The target is a pseudouridine synthase from Pseudomonadota.

Target sequence: MKSTPSPKPQTKPMSRPAKTKIPVAPAVRLETIGPEEAGQRLDNYLLRWAKGVPKSHVYRIIRSGEVRVNKKRAEPTTRLIEGDVVRVPPVRIAEPAQIAAANSAQTQSRAQGFSDKMPILFEDEALLIVDKPPGLAVHGGSGIALGVIETLRITRPELNFLELVHRLDRDTSGVLMLAKKRSALVEMHRQIREGHTDKRYYLLAHGAIDAGPGTMQLKFPLHKYLLPNGERRVRVDPEGLPSHTALRLVKKLQQGDVAISFAEAQLKTGRTHQIRVHLQKLGHAILGDDKYGFEDADKRIKSKRLYLHAHLAGFTHPRTGEKMRIESPLPAEFAAMMQSFEQ

Starting minibinder sequence: MTREELYERKEELYKEFEDLAEEGLEIIKDSKDLMMAQDMRFDILELEQSANFLYEMKDDEITDKQLEKVLNTLEEEIEELEKLIEKFEEEQ

This is the structural model for those sequences.
């Protein structure tokens, strides 16, 4: 049987003051080699013993002669014999299990906090559908930040398979679907790919949208690019990729010379930042949009968030074939903002 | 090109796109970087949705010039997919 895997030492030594909190083995150790350990190379023996110590340090202490076998210098390739006495010098080591436990406790507390703000809208054997709060990304990227998927994997460890079906922008709230089975994920992706889902958003926009009695079709092509700091951005570009948002005006609101519009957007395509950029191009940026919006207007009316909410997901159940409509209620911030304009 | 030739080209481009998308999905199955693989999957899905939208446009609803633009856009989407796969493989 191969040796048990050591804990994954995910400590980040540059991010912590290591010099004050790392436990130190206080004394030289003398280890007598038993029959079960005989025949091993010295380096392999020490690497198992010195978990949490860099491999380079192990080889350095062998090379320097601080490690001894039967009181003599040895090579990393030295084969140990039953009864050999291995001298191991004191080393400064981090206790990886203690560090990991502390990080895990912090991570558990943070995940529970995010989970408390993310109600379950629907769950069965195949799907988990949540009401994503604004300000929480769907995944944390390459850092230690927690997104929706990481949060749910931590708070729902009994789920053997859990994957995002689609994305929402970090600051967008509303219906977010996850699959609890691979077959459900594959089928939901087929429905999205083939345009067989119905995704609808409520939004508040600056100004009075001049829309007729029907639905306005926004088909501005979009181009995705990166800012120098690595941030993703999108613009309307005639040579961009096709995109399509159907926009229906629900209500106009006016207070003095300031107007806002409450509208429903239906996605016909789902490109990054699509609704936000389409509304900007229309001249009616979404309230609270820090990337594509009207900063001075947002300050004047005191926008508290990005006013974009995924309120409806329509799809065919991936296992049963049932037509599904999952709704998220309009957030209180939307009603509060609209009420401020009705005064 | 004749209208018939334009439609034949559309079928060829869409097939080429589908083959590349399938290749991309196979590549991410082997990835050890699960977060990067997930981002790649969504980027592919976004292109797949767009390509399907272009492919499903009704024949009777568009002019020859509009169809030529659809073909050019499908070619651009194939190029974008090639870039995604290439970048993903470089970052493994």
């Amino acid at each position: 049987m191969k040796s048990t895997p050591s804990p994954k030492p995910q400590t980040k030594p540059m991010s912590r003051p290591a010099k004050t909190k790392i436990p130190v083995a206080p004394a030289v150790r003398l280890e007598t080699i038993g029959p079960e350990e005989a025949g091993q190379r010295l380096d392999n023996y020490l690497l198992r013993w010195a978990k949490g110590v860099p491999k380079s340090h192990v080889y350095r202490i062998i090379r320097s002669g601080e490690v001894r076998v039967n009181k003599k210098r040895a090579e990393p390739t030295t084969r140990l014999i039953e009864g050999d006495v291995v001298r191991v010098p004191p080393v400064r080591i981090a206790e990886p299990a203690q560090i990991a436990a502390a990080n895990s406790a912090q991570t558990q507390s943070r995940a529970q906090g995010f989970s408390d703000k993310m109600p379950i809208l629907f769950e069965d054997e195949a799907l988990l559908i949540v009401d994503k709060p604004p300000g929480l990304a769907v995944h944390g990227g390459s850092g230690i930040a927690l997104g929706v998927i990481e949060t749910l994997r931590i708070t729902r460890p009994e789920l053997n398979f859990l994957e995002l079906v689609h994305r929402l922008d970090r600051d967008t709230s509303g219906v977010l679907m996850l699959a609890k089975k691979r077959s459900a994920l594959v089928e939901m992706h087929r429905q999205i790919r083939e345009g067989h889902t119905d995704k609808r958003y409520y939004l508040l926009a600056h100004g009075a949208i001049d829309a007729g009695p029907g639905t306005m079709q926004l088909k501005f092509p979009l181009h995705k690019y990166l800012l120098p700091n690595g941030e993703r951005r999108v613009r309307v570009d005639p040579e961009g990729l096709p995109s399509h948002t159907a926009l229906r005006l629900v209500k106009k609101l006016q207070q003095g010379d300031v107007a806002i519009s409450f509208a429903e957007a239906q996605l016909k395509t789902g490109r990054t930042h699509q609704i936000r950029v389409h509304l900007q191009k229309l001249g009616h940026a979404i309230l609270g949009d820090d990337k594509y919006g009207f900063e001075d207007a947002d300050k004047r009316i005191k926008s508290k968030r990005l006013y974009l909410h995924a309120h409806l997901a329509g799809f065919t159940h991936p296992r049963t074939g049932e037509k599904m409509r999952i709704e998220s209620p309009l957030p209180a911030e939307f009603a509060a903002m609209m009420q401020s304009f009705e005064q | 090109m004749t209208r018939e030739e334009l439609y034949e080209r559309k079928e060829e481009l869409y097939k080429e796109f589908e083959d590349l998308a399938e290749e991309g999905l196979e590549i991410i199955k082997d990835s050890k970087d699960l977060m990067m693989a997930q981002d790649m999957r969504f980027d592919i899905l976004e292109l797949e949705q767009s390509a399907n939208f272009l492919y499903e446009m009704k024949d009777d609803e568009i002019t020859d010039k509009q169809l030529e633009k659809v073909l050019n856009t499908l070619e651009e989407e194939i190029e974008e997919l090639e870039k995604l796969i290439e970048k993903f493989e470089e970052e493994q």

Every structure and outcome described here is computed rather than measured.

The first candidate, p.Phe42Ile + p.Leu47Ile + p.Phe53Tyr, is predicted to bind worse than the starting design, our initial incumbent. On the binder's second helix, Phe42 lies against target residues Leu164 through Arg167, while isoleucine reaches only His166 and Arg167. Position 47 remains peripheral, and Tyr53 adds a hydrogen bond to the target's His244. The binder shifts, and its Glu46 loses bonds to the target's Lys224 and Thr272. No single mutation can be blamed.

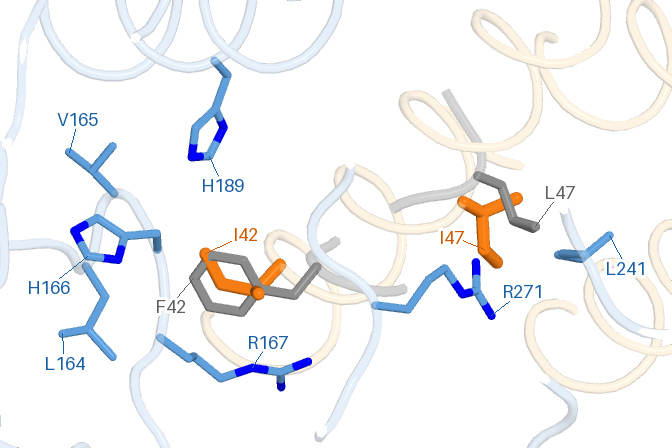
The p.Phe42Ile + p.Leu47Ile sites with target residues Leu164 through Arg167, Leu241 and Arg271, showing old side chains in gray, new ones in orange and the target's in blue. These views use one predicted model apiece and draw its polar contacts as dashes; the text follows the consensus of the predictions, so the two can differ.

For p.Leu45His, the predicted affinity declines. Leu45, also on the second helix, nestles against the target's His189, Ile192 and Arg193. Histidine keeps only His189, and the binder's Glu46 loses its hydrogen bond to the target's Thr272 backbone. A polar ring probably fits this patch less well than an aliphatic side chain.

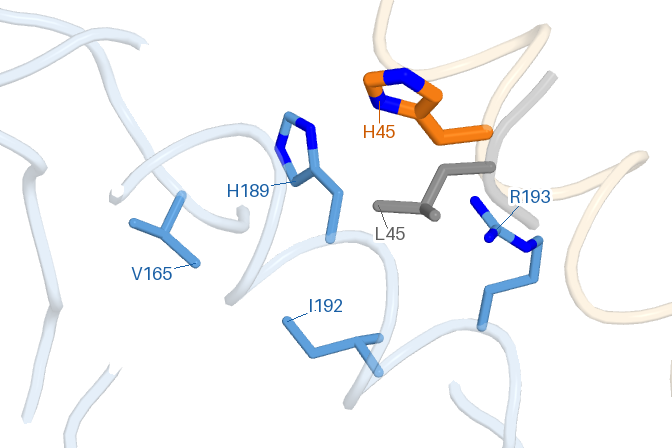
The p.Leu45His site with the target's His189, Ile192 and Arg193.

With p.Glu46His, modelled affinity falls far below the incumbent's. Glu46 forms a salt bridge with the target's Lys224, rests against Arg271 and hydrogen-bonds to the Thr272 backbone. Histidine trades all this for a hydrogen bond to Arg167, and the binder moves. These basic surroundings seem to call for a negative charge.

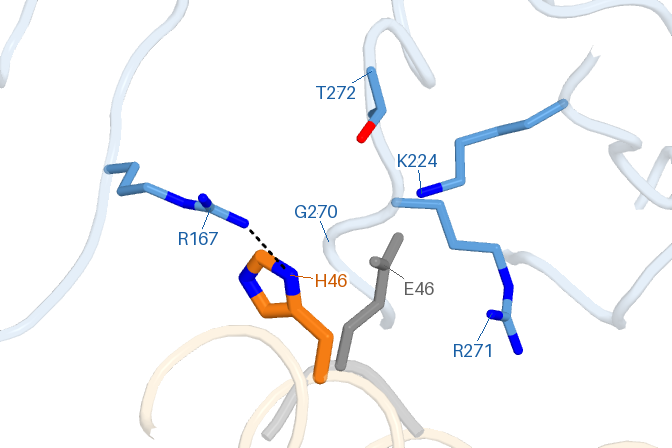
The p.Glu46His site with the target's Arg167, Lys224, Arg271 and Thr272.

The mutation p.Asn52Tyr leaves a stronger predicted binder, which becomes the incumbent. Asn52, farther along the second helix, only grazes the target's Arg193 and Glu194. Tyrosine settles against Glu194, plausibly because its broad ring can cover surface that the short amide cannot.

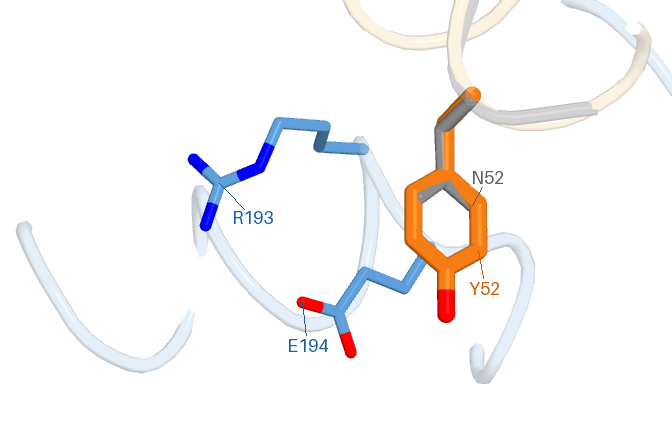
The p.Asn52Tyr site with the target's Arg193 and Glu194, the old binder overlaid on the new pose.

Next comes p.Ser31Ala, and computed binding holds steady. Neither residue at this binder loop position makes lasting contact with the target, so the hydroxyl appears dispensable. The incumbent keeps serine.

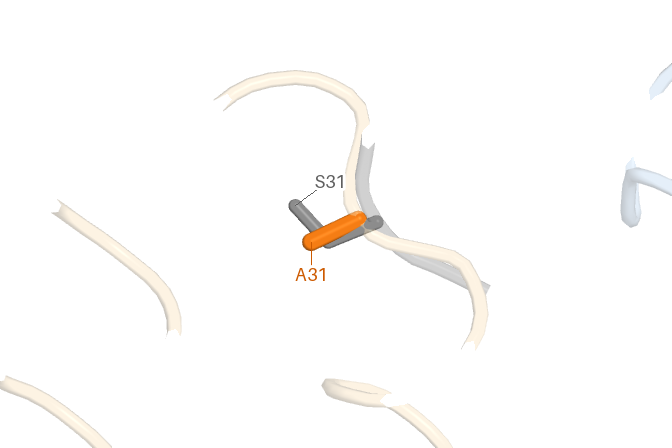
The p.Ser31Ala site, the old binder overlaid on the new pose, with no target residue near enough to draw.

According to the prediction, p.Arg41Tyr + p.Asp43Ile + p.Gln49Asn binds far worse than the incumbent. Before mutation, Arg41 leans on the target's His189, Asp43 forms salt bridges with Arg167, Lys224 and Arg232, and Gln49 hydrogen-bonds to the backbone of Ile192 and Gly270. The candidate cannot be placed reliably, so its contacts are unknown. Putting a hydrophobic residue in place of Asp43's charge is a reasonable suspect, but that change is not isolated.

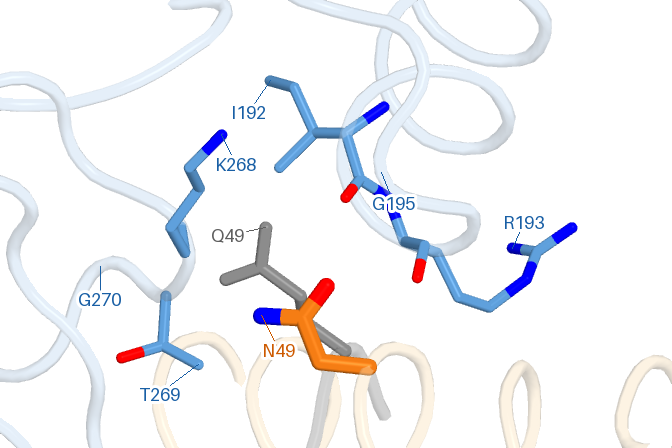
The p.Gln49Asn site with the target's Ile192, Arg193 and Gly270, the variant overlaid on the earlier pose.

For p.Glu77Gly, affinity is expected to decline. Glu77, on the binder's third helix, touches the target's Leu241 and pairs with Arg271. Glycine does neither, and the binder's Thr73 loses contact with the target's Pro242, although its Phe53 gains that contact. The cost could reflect lost packing, lost charge or glycine's tendency to loosen a helix.

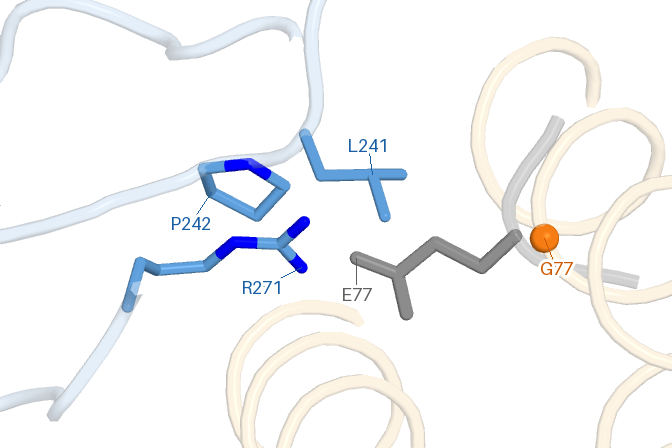
The p.Glu77Gly site with the target's Leu241, Pro242 and Arg271.

With p.Phe42Ala + p.Tyr52Asn + p.Glu77Asp, modelled affinity drops sharply. Ala42 retains only Arg167 from the target loop that phenylalanine covers. Asp77 scarcely reaches the target's Leu241 and no longer pairs with Arg271. Asn52 hydrogen-bonds to the target's Arg193 backbone in the shifted pose, but it undoes a favorable mutation. Each side chain shrinks, and the losses may add up.

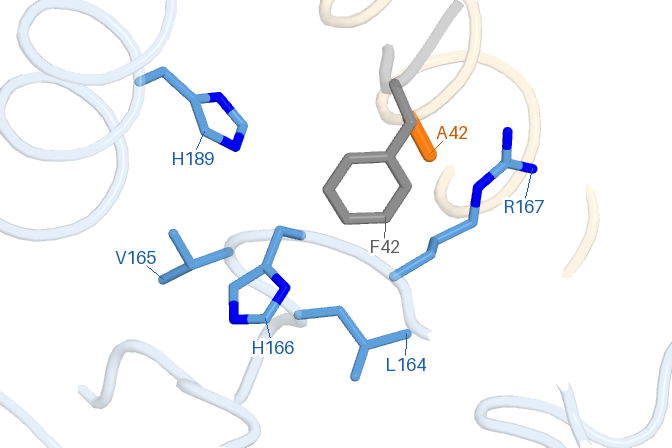
The p.Phe42Ala site with target residues Leu164 through Arg167.

The mutation p.Phe42Met leaves a binder predicted to be about equally good, and it is not retained. Methionine covers the target's Val165, His166 and Arg167, giving up Leu164, while the binder's Asp43 loses its salt bridge to the target's Lys224. Position 42 apparently needs no aromatic ring if another sizeable hydrophobic side chain fills the space.

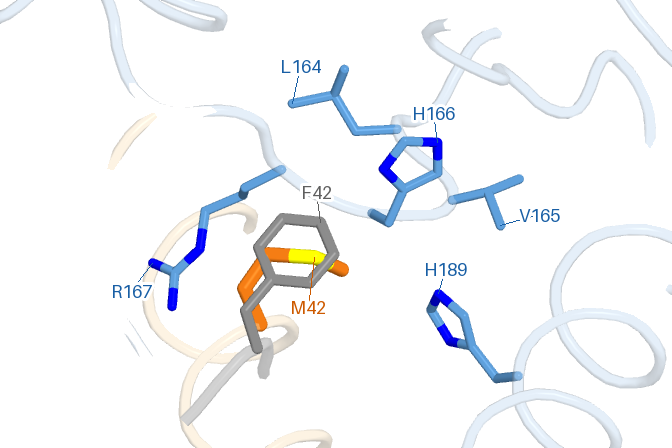
The p.Phe42Met site with target residues Leu164 through Arg167.

For p.Gln49Ser + p.Glu76Gln, computed binding improves, and both mutations are carried forward. Ser49 keeps glutamine's hydrogen bond to the target's Ile192 backbone and its contact with Arg193, but lets go of Thr269 and Gly270. On the third helix, Glu76 only skims the target, whereas Gln76 hydrogen-bonds to the backbone of its Glu239 and rests against Leu241. A neutral amide may sit more comfortably near that acidic residue, though either mutation could be responsible.

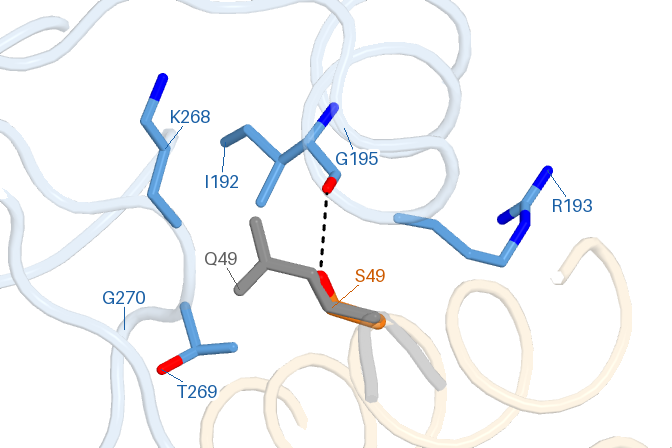
The p.Gln49Ser site with the target's Ile192, Arg193, Thr269 and Gly270.

According to the prediction, p.Phe53Lys binds much like the incumbent, which stays. Phe53 has no persistent target contact in the incumbent, and lysine merely brushes the target's His244, Lys268 and Thr269. Such slight involvement may explain why very different chemistry is tolerated.

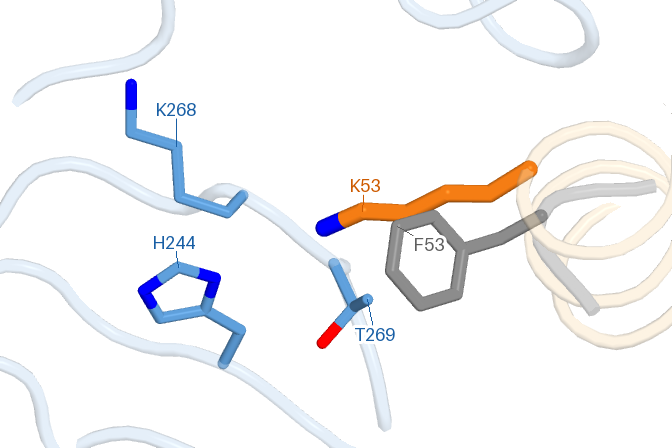
The p.Phe53Lys site with the target's His244, Lys268 and Thr269.

For p.Tyr52Lys, the predicted affinity declines. Lysine preserves contact with the target's Glu194 and even adds a salt bridge to it, while the binder's Glu46 loses a hydrogen bond to the target's Thr272. Charge pairs near solvent often yield little, since both partners must shed water. With tyrosine outperforming both asparagine and lysine, ring packing looks the more valuable feature here.

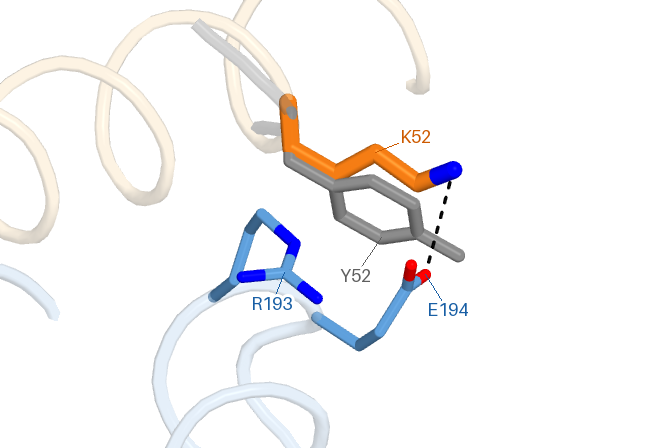
The p.Tyr52Lys site with the target's Arg193 and Glu194.

With p.Glu46Asn + p.Ser50Glu, modelled affinity falls far short of the incumbent's. Glu46 pairs with the target's Arg167 and Lys224 and hydrogen-bonds to Thr272, while asparagine hardly reaches even Arg167. Glu50 exchanges serine's hydrogen bond to the target's Arg271 for a salt bridge with Lys224, and the binder repositions. The mutations are not separated, but an acid one turn away seems unable to stand in for Glu46.

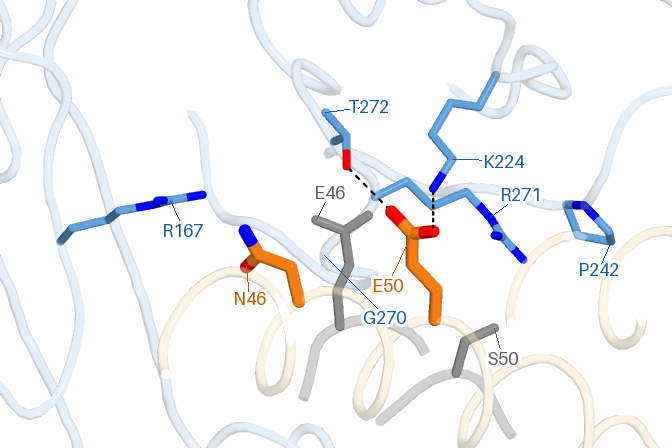
The p.Glu46Asn + p.Ser50Glu sites with the target's Arg167, Lys224, Arg271 and Thr272.

The combination p.Leu45Glu + p.Glu48Asp + p.Ser50Asp leaves a much weaker predicted binder. Like histidine earlier, Glu45 keeps the target's His189 but loses Ile192 and Arg193. Asp48 and Asp50 form salt bridges with the target's Arg193 and Arg271, respectively, yet the pose changes and the binder's Asp39 loses its pairing with the target's Arg167. The new charge pairs may fail to repay the loss of leucine's packing, although the individual effects are unknown.

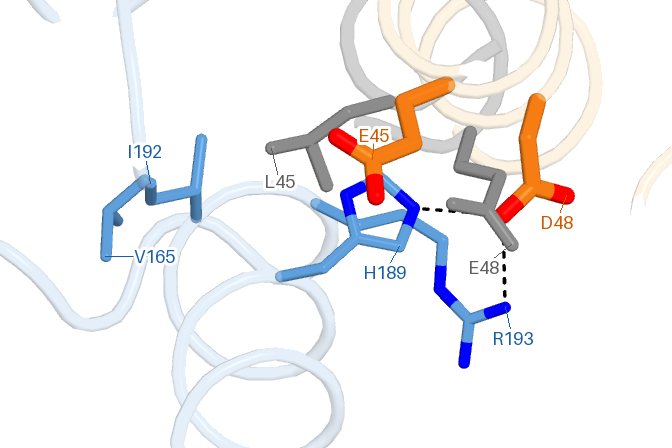
The p.Leu45Glu + p.Glu48Asp sites with the target's His189, Ile192 and Arg193.

For p.Leu34Tyr + p.Glu80Gln + p.Lys87Glu, computed binding holds roughly steady, and none of the mutations is kept. Position 34, early in the second helix, swaps contact with the target's Arg48 for a hydrogen bond to Glu163. On the third helix, position 80 still only skims the target's Leu241, and position 87 loses a faint touch with Leu226. These look like inconsequential changes at the rim.

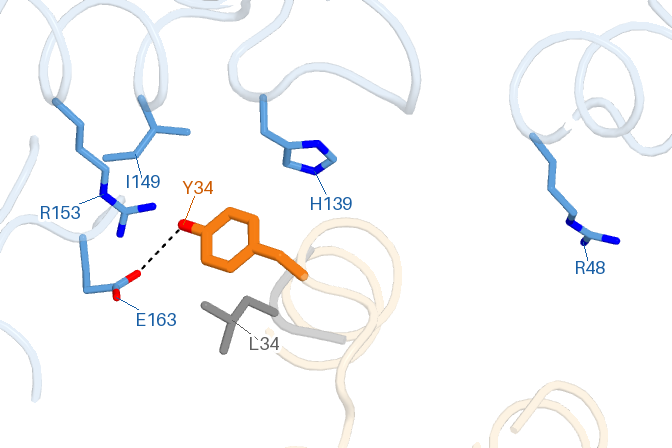
The p.Leu34Tyr site with the target's Arg48 and Glu163.

According to the prediction, p.Leu34Lys + p.Phe42Leu + p.Glu77Ile binds better than the incumbent and replaces it. Lys34 gives up the target's Arg48, and Leu42 holds Leu164, His166 and Arg167 but not Val165. Ile77 stays against the target's Leu241, a natural hydrophobic partner, while surrendering the salt bridge to Arg271. The binder's Glu46 now pairs with that arginine instead of Arg167, and its Phe53 meets the target's Pro242. No mutation can be credited alone, but the result suggests that glycine's earlier cost at position 77 involved more than charge.

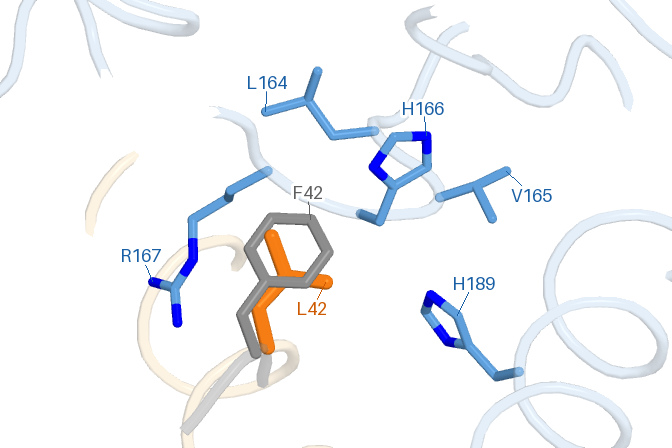
The p.Phe42Leu site with target residues Leu164 through Arg167.

This candidate is the best overall, with a confidently modelled interface and far better predicted binding than the start. It carries p.Leu34Lys + p.Phe42Leu + p.Gln49Ser + p.Asn52Tyr + p.Glu76Gln + p.Glu77Ile.

Final sequence: MTREELYERKEELYKEFEDLAEEGLEIIKDSKDKMMAQDMRLDILELESSAYFLYEMKDDEITDKQLEKVLNTLEQIIEELEKLIEKFEEEQ

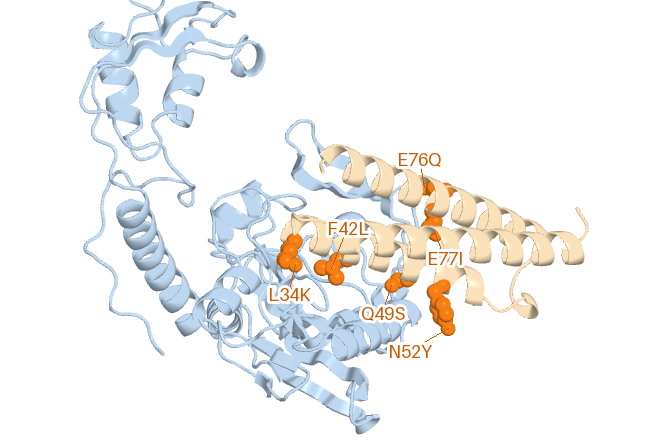
The whole final complex, with the target in pale blue, the binder in pale orange and side chains that differ from the start as orange spheres.

Against this target, the predictions favor a helix that combines well-placed acids with hydrophobic packing. Binder Glu46 has the clearest support, engaging the target's Lys224, Arg271 and Thr272. Binder Asp39 and Asp43 pair with the target's Arg167, and Asp43 also with Arg232, though neither is tested alone. Binder position 45 favors leucine against the target's His189, Ile192 and Arg193, while position 42 accepts phenylalanine, methionine or leucine along the Leu164 to Arg167 loop.

Around that core, the predictions favor binder Tyr52 against the target's Glu194. The best design also uses binder Ser50 to hydrogen-bond to the target's Arg271, and Gln76 and Ile77 beside its Glu239 and Leu241, although these choices have support only in combination. The predictions argue against removing the charge at binder position 46, making 45 polar, putting glycine at 77 or giving up packing just to gain a salt bridge. More tentatively, they disfavor alanine or isoleucine at 42 and a hydrophobic residue at 43.